Client: The target is an H-type lectin domain-containing protein from Alphaproteobacteria.

Target sequence: MITIESHRLGMQQGSIVLFSDYQDGGAMWTGDGPRELRKLVSFPDTFIAKPMVHVALSMWDIDQKHNGRMDISAEMVTPEGFVIVFRTWGDTRVARVRADWIAMGACAHEDDWDIH

Starting minibinder: SLPELRRILQNNWYLLDIASEAIANANEAQRRKVVRTAGRMMQRSGIPDEELARGLRRLTALANGGASAEELQAQIQIMKDRAEELIAEVDAAS

Modelled complex:
């Protein structure tokens, strides 16, 4: 459990197309076996401590005649950002995916920074 | 240990690679954030080579000075080449 005692809870979010390998002829569409893609996410506003991050696929376009094996996770979570990791394996053929993410954590309280 | 050193160097390489990708379609402010984020991640995992550490300082200075995506990617490539060289040295010593 993350506890925030003396700071505001901040929330940030984003959406990113991870790849378009059908269009680009990339390995997620054309290959087989274990395949992985990493994407750096920089938070628009830095948290003051390591936030909680959730990432999920919000769109996927796969070949209907193959197994749908898709794994997505957040790694290397820091106050400044994290890395999205997408994995597939076996016979799966993925044309493209979009991931949505949300981050929640301690942020600076406005009263602690500037006088407006 | 050599396996741990190799892992750290490979992580440096990966962070540089995804930073370069992120820079390609970013505006100047976004490029500064990418370099800062990747740089902080590298510092937390370790930078086991002085030339790489100097490279990161130069990359940061370029980004803060408003360098173009192409200039930043060129500096990242120099750093990636250095990381690859070091990984090859570790592999040869194994």
């Amino acid at each position: 459990m993350i506890t925030i005692e003396s700071h505001r809870l901040g929330m940030q979010q984003g959406s990113i197309v991870l790849f378009s390998d059908y269009q680009d002829g990339g390995a997620m569409w054309t290959g087989d076996g274990p395949r992985e893609l990493r994407k750096l996410v920089s938070f628009p506003d830095t948290f003051i401590a390591k936030p909680m991050v959730h990432v999920a696929l919000s769109m996927w376009d796969i070949d209907q005649k193959h197994n749908g094996r898709m794994d997505i996770s957040a790694e290397m979570v820091t106050p400044e950002g994290f890395v999205i990791v997408f994995r597939t394996w076996g016979d799966t053929r993925v044309a493209r995916v979009r991931a949505d993410w949300i981050a929640m954590g301690a942020c600076a309280h406005e009263d602690d920074w500037d006088i407006h | 240990s050599l396996p741990e050193l190799r892992r750290i160097l490979q992580n440096n390489w990966y962070l540089l690679d995804i930073a370069s990708e992120a820079i390609a379609n970013a505006n100047e402010a976004q490029r500064r954030k990418v370099v800062r984020t990747a740089g902080r991640m590298m510092q937390r995992s370790g930078i086991p080579d002085e030339e790489l550490a100097r490279g990161l300082r130069r990359l940061t200075a370029l980004a803060n000075g408003g360098a173009s995506a192409e200039e930043l990617q060129a500096q990242i490539q120099i750093m990636k080449d250095r990381a690859e060289e070091l990984i090859a040295e570790v592999d040869a010593a194994s």

Consultant: Every structure and outcome here is a computed prediction, not a measurement.

Client: Is the binder's T37L variant stronger or weaker than the start?

Consultant: Much weaker, by prediction. Binder T37, on helix 2, hydrogen-bonds to target S42 and the backbone of target E80. Leucine has no hydroxyl for those bonds, and the variant has no reliable placement on the target.

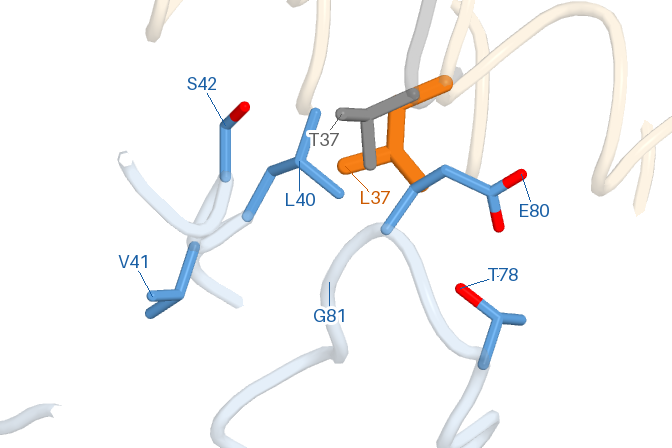
T37L, with the old side chain gray, the new one orange, and target residues including S42 and E80 blue. These views use one predicted model apiece and draw its polar contacts as dashes; the discussion ignores those that don't recur across predictions.

Client: I only have budget for variants that improve binding. Does T37Y qualify?

Consultant: It doesn't; predicted binding drops sharply, with no dependable complex. Tyrosine has a hydroxyl, but probably holds it too far out to replace threonine's.

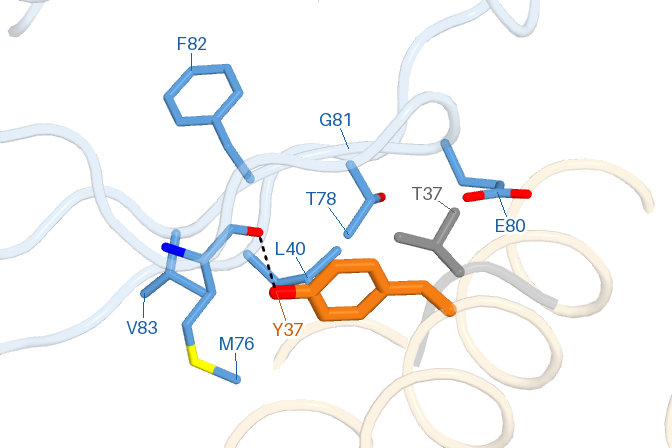
T37Y near target L40, E80 and F82.

Client: What's E21D/R36Q likely to do to binding?

Consultant: Likely nothing. On binder helix 1, the shorter aspartate loses E21's packing against target K39 but keeps the salt bridge. Binder R36, on helix 2, only grazes target T46 and E80, and glutamine makes no lasting contact. The start remains the current lead.

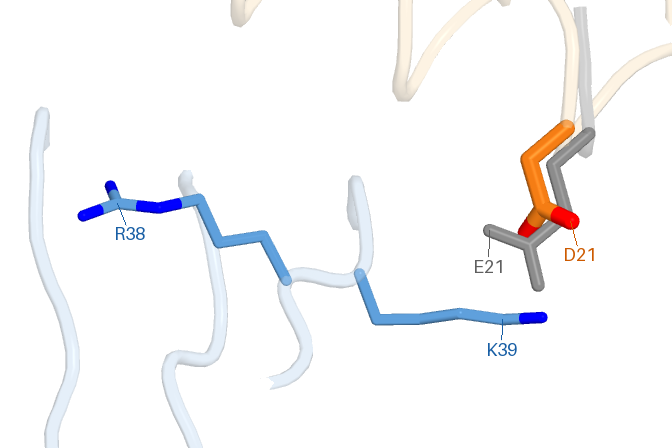
E21D beside target R38 and K39.

Client: How's binding affected by T37N?

Consultant: Very negatively, in the prediction. Asparagine is polar and fairly small, yet no convincing pose emerges. The hydrogen bonds to target S42 and E80 may depend on threonine's particular geometry.

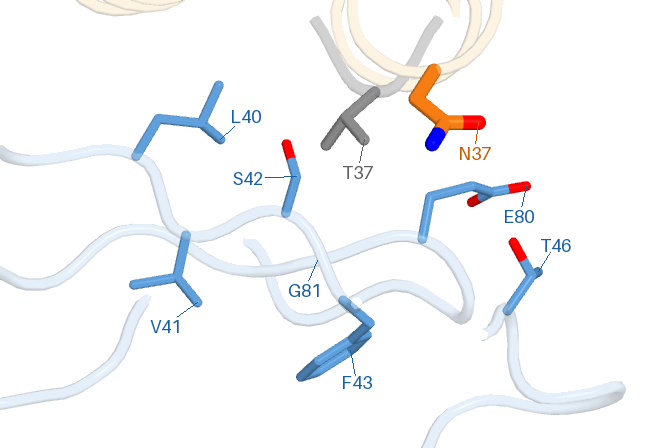
T37N near target S42, E80 and G81.

Client: True or false: relative to the current lead, I18Y would favor binding.

Consultant: False; it is predicted to disfavor binding heavily. Binder I18, on helix 1, rests against target strand residues R38, L40 and V83. Tyrosine leaves the docking uncertain, perhaps because its ring is too bulky there.

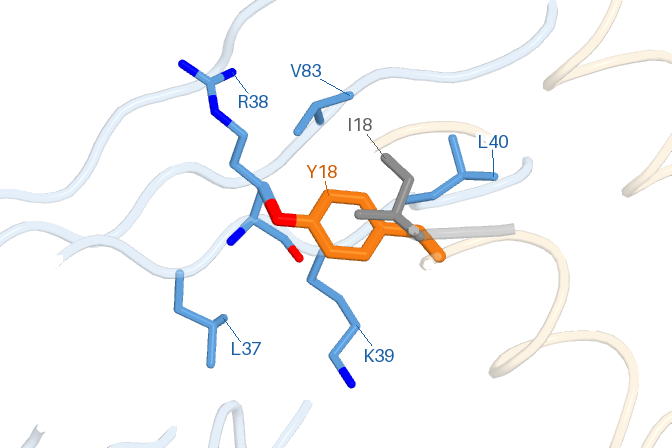
I18Y near target R38, L40 and V83.

Client: Is binding impaired by A38W?

Consultant: Yes, severely, as modelled. Binder A38, on helix 2, just brushes target L40. Tryptophan yields no trustworthy pose, which suggests that light contact needn't mean spare room.

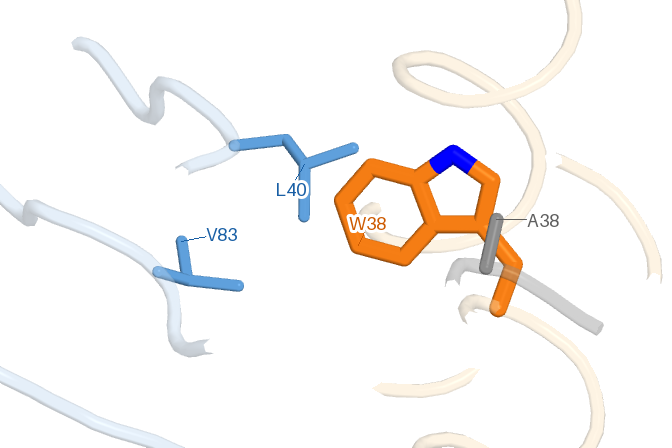
A38W beside target L40 and V83.

Client: Is K33V a stronger or weaker binder than the current lead?

Consultant: Weaker, by prediction. Binder K33, on helix 2, hydrogen-bonds to the backbone of target loop residue P44. Valine's short, nonpolar side chain cannot do that, and merely skims target S42.

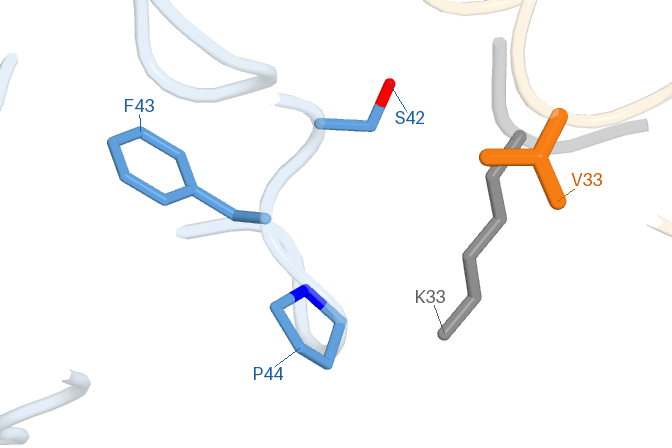
K33V near target S42, F43 and P44.

Client: Does E21Y earn a place in my budget?

Consultant: It doesn't; expected binding falls steeply, and the pose is uncertain. Tyrosine removes the charge that pairs with target K39 and adds bulk. Either could matter, since the tolerated aspartate is both acidic and small.

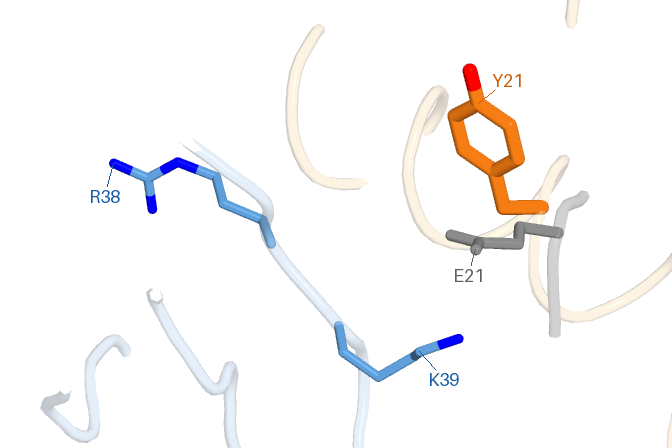
E21Y beside target R38 and K39.

Client: What's T37H likely to do to binding?

Consultant: Likely diminish it greatly, with no settled pose. Histidine can hydrogen-bond, but its ring presumably fits poorly where threonine meets target S42 and E80.

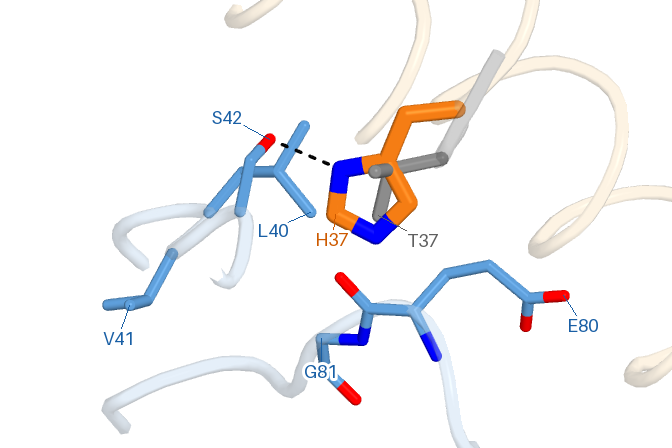
T37H near target L40, S42 and E80.

Client: How's binding affected by I18H?

Consultant: Very negatively, as computed, leaving no credible complex. Like tyrosine, histidine brings a ring with polar character to target L40 and V83, which seem to prefer a compact aliphatic partner.

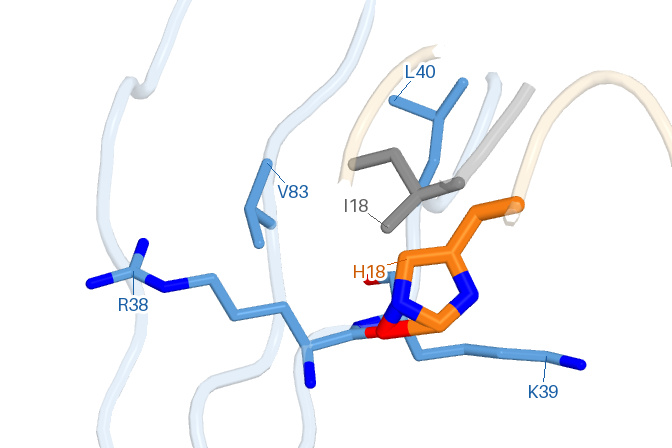
I18H near target R38, L40 and V83.

Client: True or false: R44Y would favor binding over the current lead.

Consultant: True, by prediction. Binder R44, on helix 2, touches target T78 and forms a salt bridge with target E80. Tyrosine gives up the bridge but lies against both T78 and P79 in that loop, and aromatic rings often pair well with proline.

Elsewhere, binder N11 gains contact with target M76, and binder M41 trades target V83 for T78. The salt bridge from binder E21 and the hydrogen bond from binder K33 disappear, so the new packing apparently outweighs several polar links. This variant becomes the current lead.

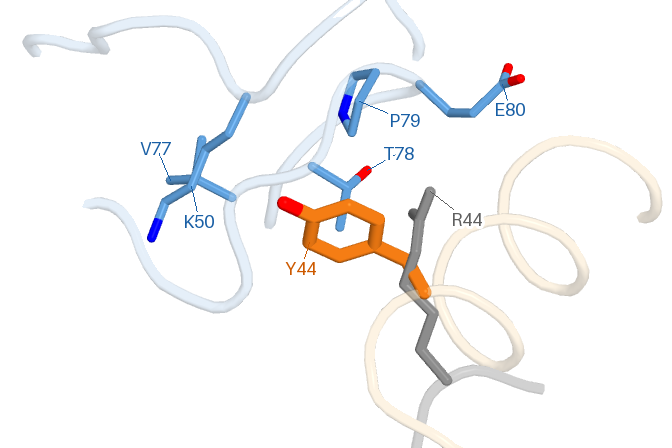
R44Y beside target T78, P79 and E80.

Client: Is binding impaired by M41R?

Consultant: Yes, the predicted loss is large, with no reliable pose. Binder M41, on helix 2, nestles among target L40, T78, G81 and F82. Arginine would probably bury a charge in that largely nonpolar patch.

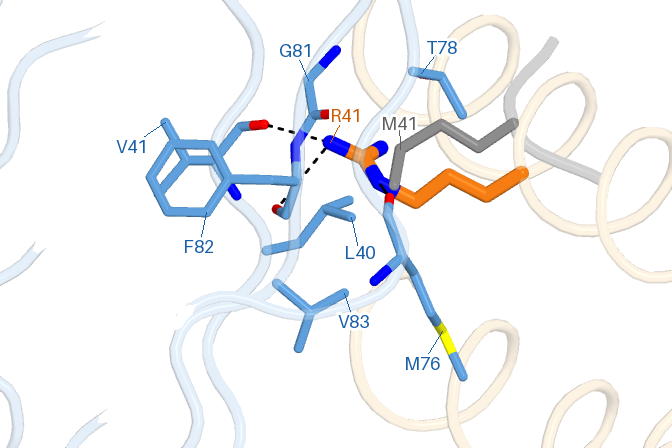
M41R near target L40, T78, G81 and F82.

Client: Is R40K/Q43K stronger or weaker than the current lead?

Consultant: Neither; predicted binding is about on par. On binder helix 2, lysine keeps R40's contact with target E80 without the salt bridge, suggesting that bridge adds little. Binder position 43 has no stable contact either way. Neither swap is kept.

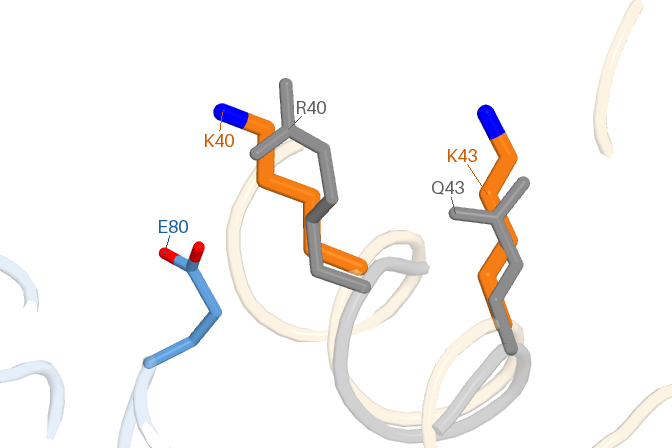
R40K/Q43K with target E80.

Client: Does I18V/T37Y qualify for my budget?

Consultant: It doesn't; computed binding plunges, and the binder has no clear placement. In the current lead, binder I18 meets target R38, L40 and V83, while binder T37 hydrogen-bonds to target S42. T37Y is the likelier cause, given its earlier result, but this trial doesn't separate the two swaps.

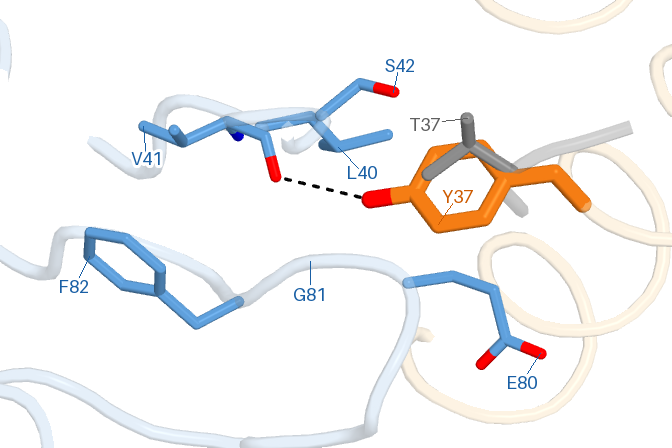
T37Y, from I18V/T37Y, near target L40, S42 and E80.

Client: What's A92P likely to do to binding?

Consultant: Likely enhance it. Binder position 92 lies in a loop, where neither alanine nor proline holds any target contact. Elsewhere, binder Y14 gains a hydrogen bond to target E75, and binder D17 and E21 form salt bridges with target R38. Proline restricts the backbone, but the contacts don't explain this distant effect. A92P joins R44Y in the current lead.

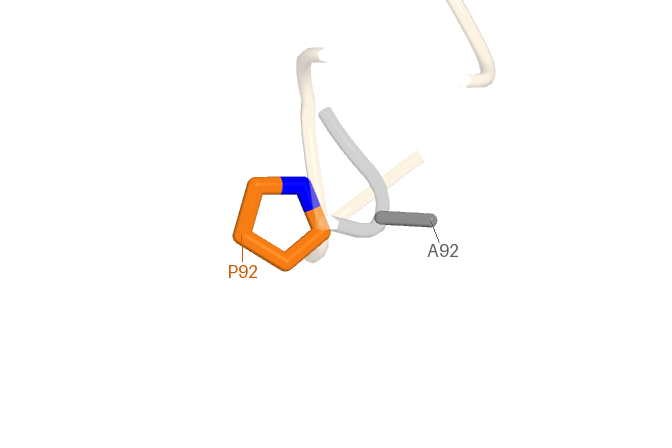
A92P, with the old binder laid onto the new pose and no target residue near enough to draw.

Client: How's binding affected by M41L?

Consultant: Very negatively, by prediction. Binder M41 now reaches target L40, M76, T78, G81 and F82; leucine loses L40 and G81. The recently gained links to target E75 and R38 also vanish. Hydrophobicity alone seems insufficient, and methionine's flexible, unbranched shape may be what fits.

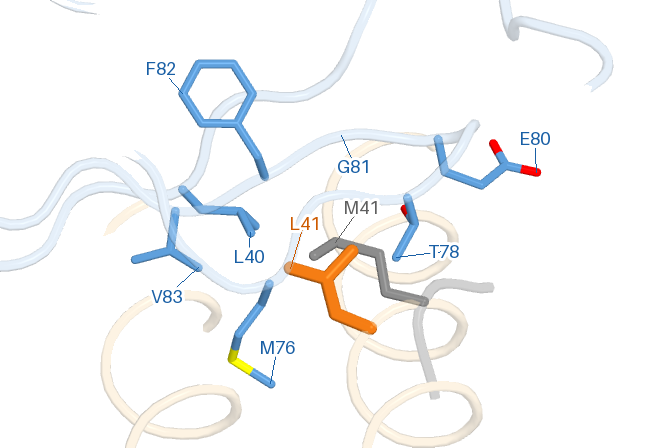
M41L near target L40, M76, T78, G81 and F82.

Client: True or false: N11H/D17N would favor binding over the current lead.

Consultant: False; it is expected to disfavor binding strongly. On binder helix 1, histidine keeps N11's contact with target M76, while neutral asparagine loses D17's salt bridge to target R38. Binder Y14 and E21 also lose their links to target E75 and R38. The missing charge may matter, but neither swap is tested alone.

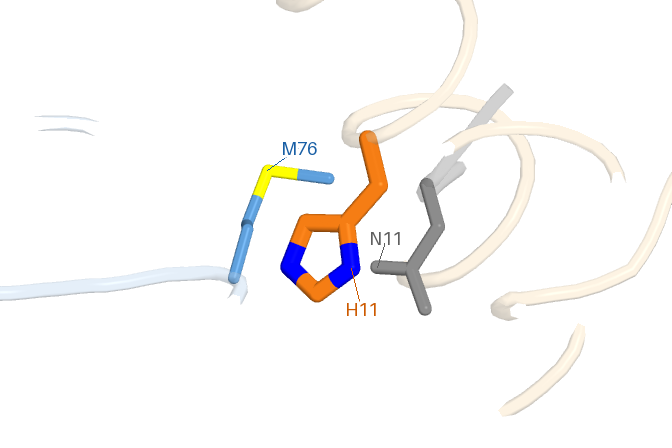
N11H beside target M76.

Client: Is binding impaired by I18V/S45L?

Consultant: Not at all; it's predicted to improve. Binder S45, on helix 2, hardly reaches target M76, whereas leucine sits against M76 and T78, plausibly extending the nonpolar interface. Binder I18 touches target R38 and V83 in the current lead; valine keeps both and regains L40.

Binder E21 returns from target R38 to K39, and the polar links from binder Y14 and D17 are lost. Neither swap can take sole credit, and both are kept.

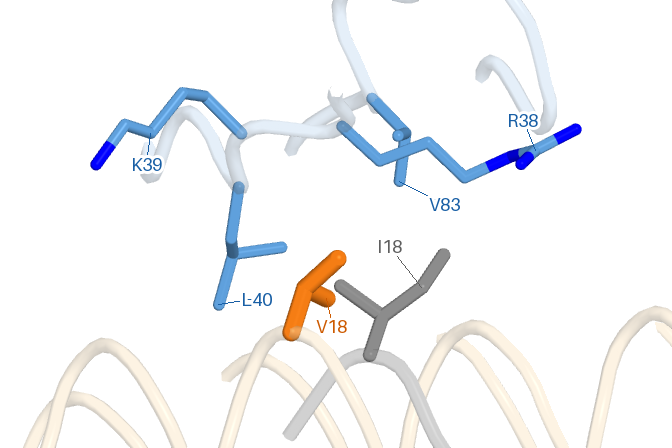
I18V near target R38, L40 and V83.

Client: Which design is best overall?

Consultant: The one carrying I18V/R44Y/S45L/A92P. It is predicted to bind far better than the start, with a confidently modelled interface.

Final sequence: SLPELRRILQNNWYLLDVASEAIANANEAQRRKVVRTAGRMMQYLGIPDEELARGLRRLTALANGGASAEELQAQIQIMKDRAEELIAEVDPAS

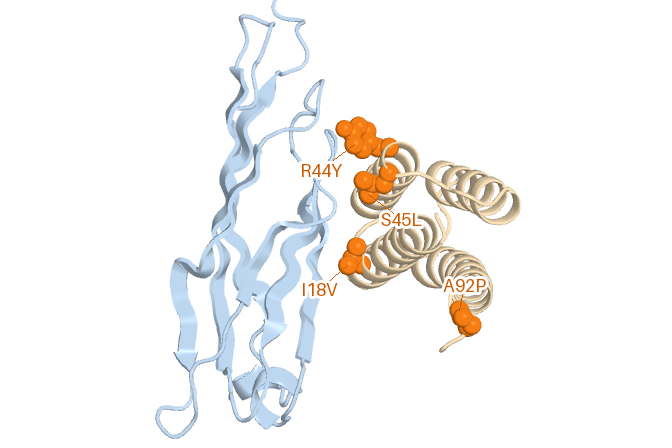
The final complex, with the target pale blue, the binder pale orange and side chains that differ from the start as orange spheres.

Client: What does this target want from a binder?

Consultant: The predictions favor closely fitted packing from two helices. On binder helix 2, they favor threonine at 37, hydrogen-bonding to target S42, and methionine at 41, against target L40, T78, G81 and F82. An aromatic tyrosine at binder position 44 suits target T78 and P79, and the best design adds leucine at 45 against target M76 and T78.

On binder helix 1, they favor isoleucine or valine at 18 and an acid at 21, facing target K39 or R38. Binder N11 and L15 cover target M76, and binder Y14 leans on target R38. Away from the interface, proline is favored at binder position 92, for unclear reasons.

In the binder, they disfavor larger replacements at 37, rings at 18, 21 or 38, arginine or leucine at 41, valine at 33, and the N11H/D17N pair. Individual salt bridges come and go among the better designs, so fit appears to matter more than any one charge pair.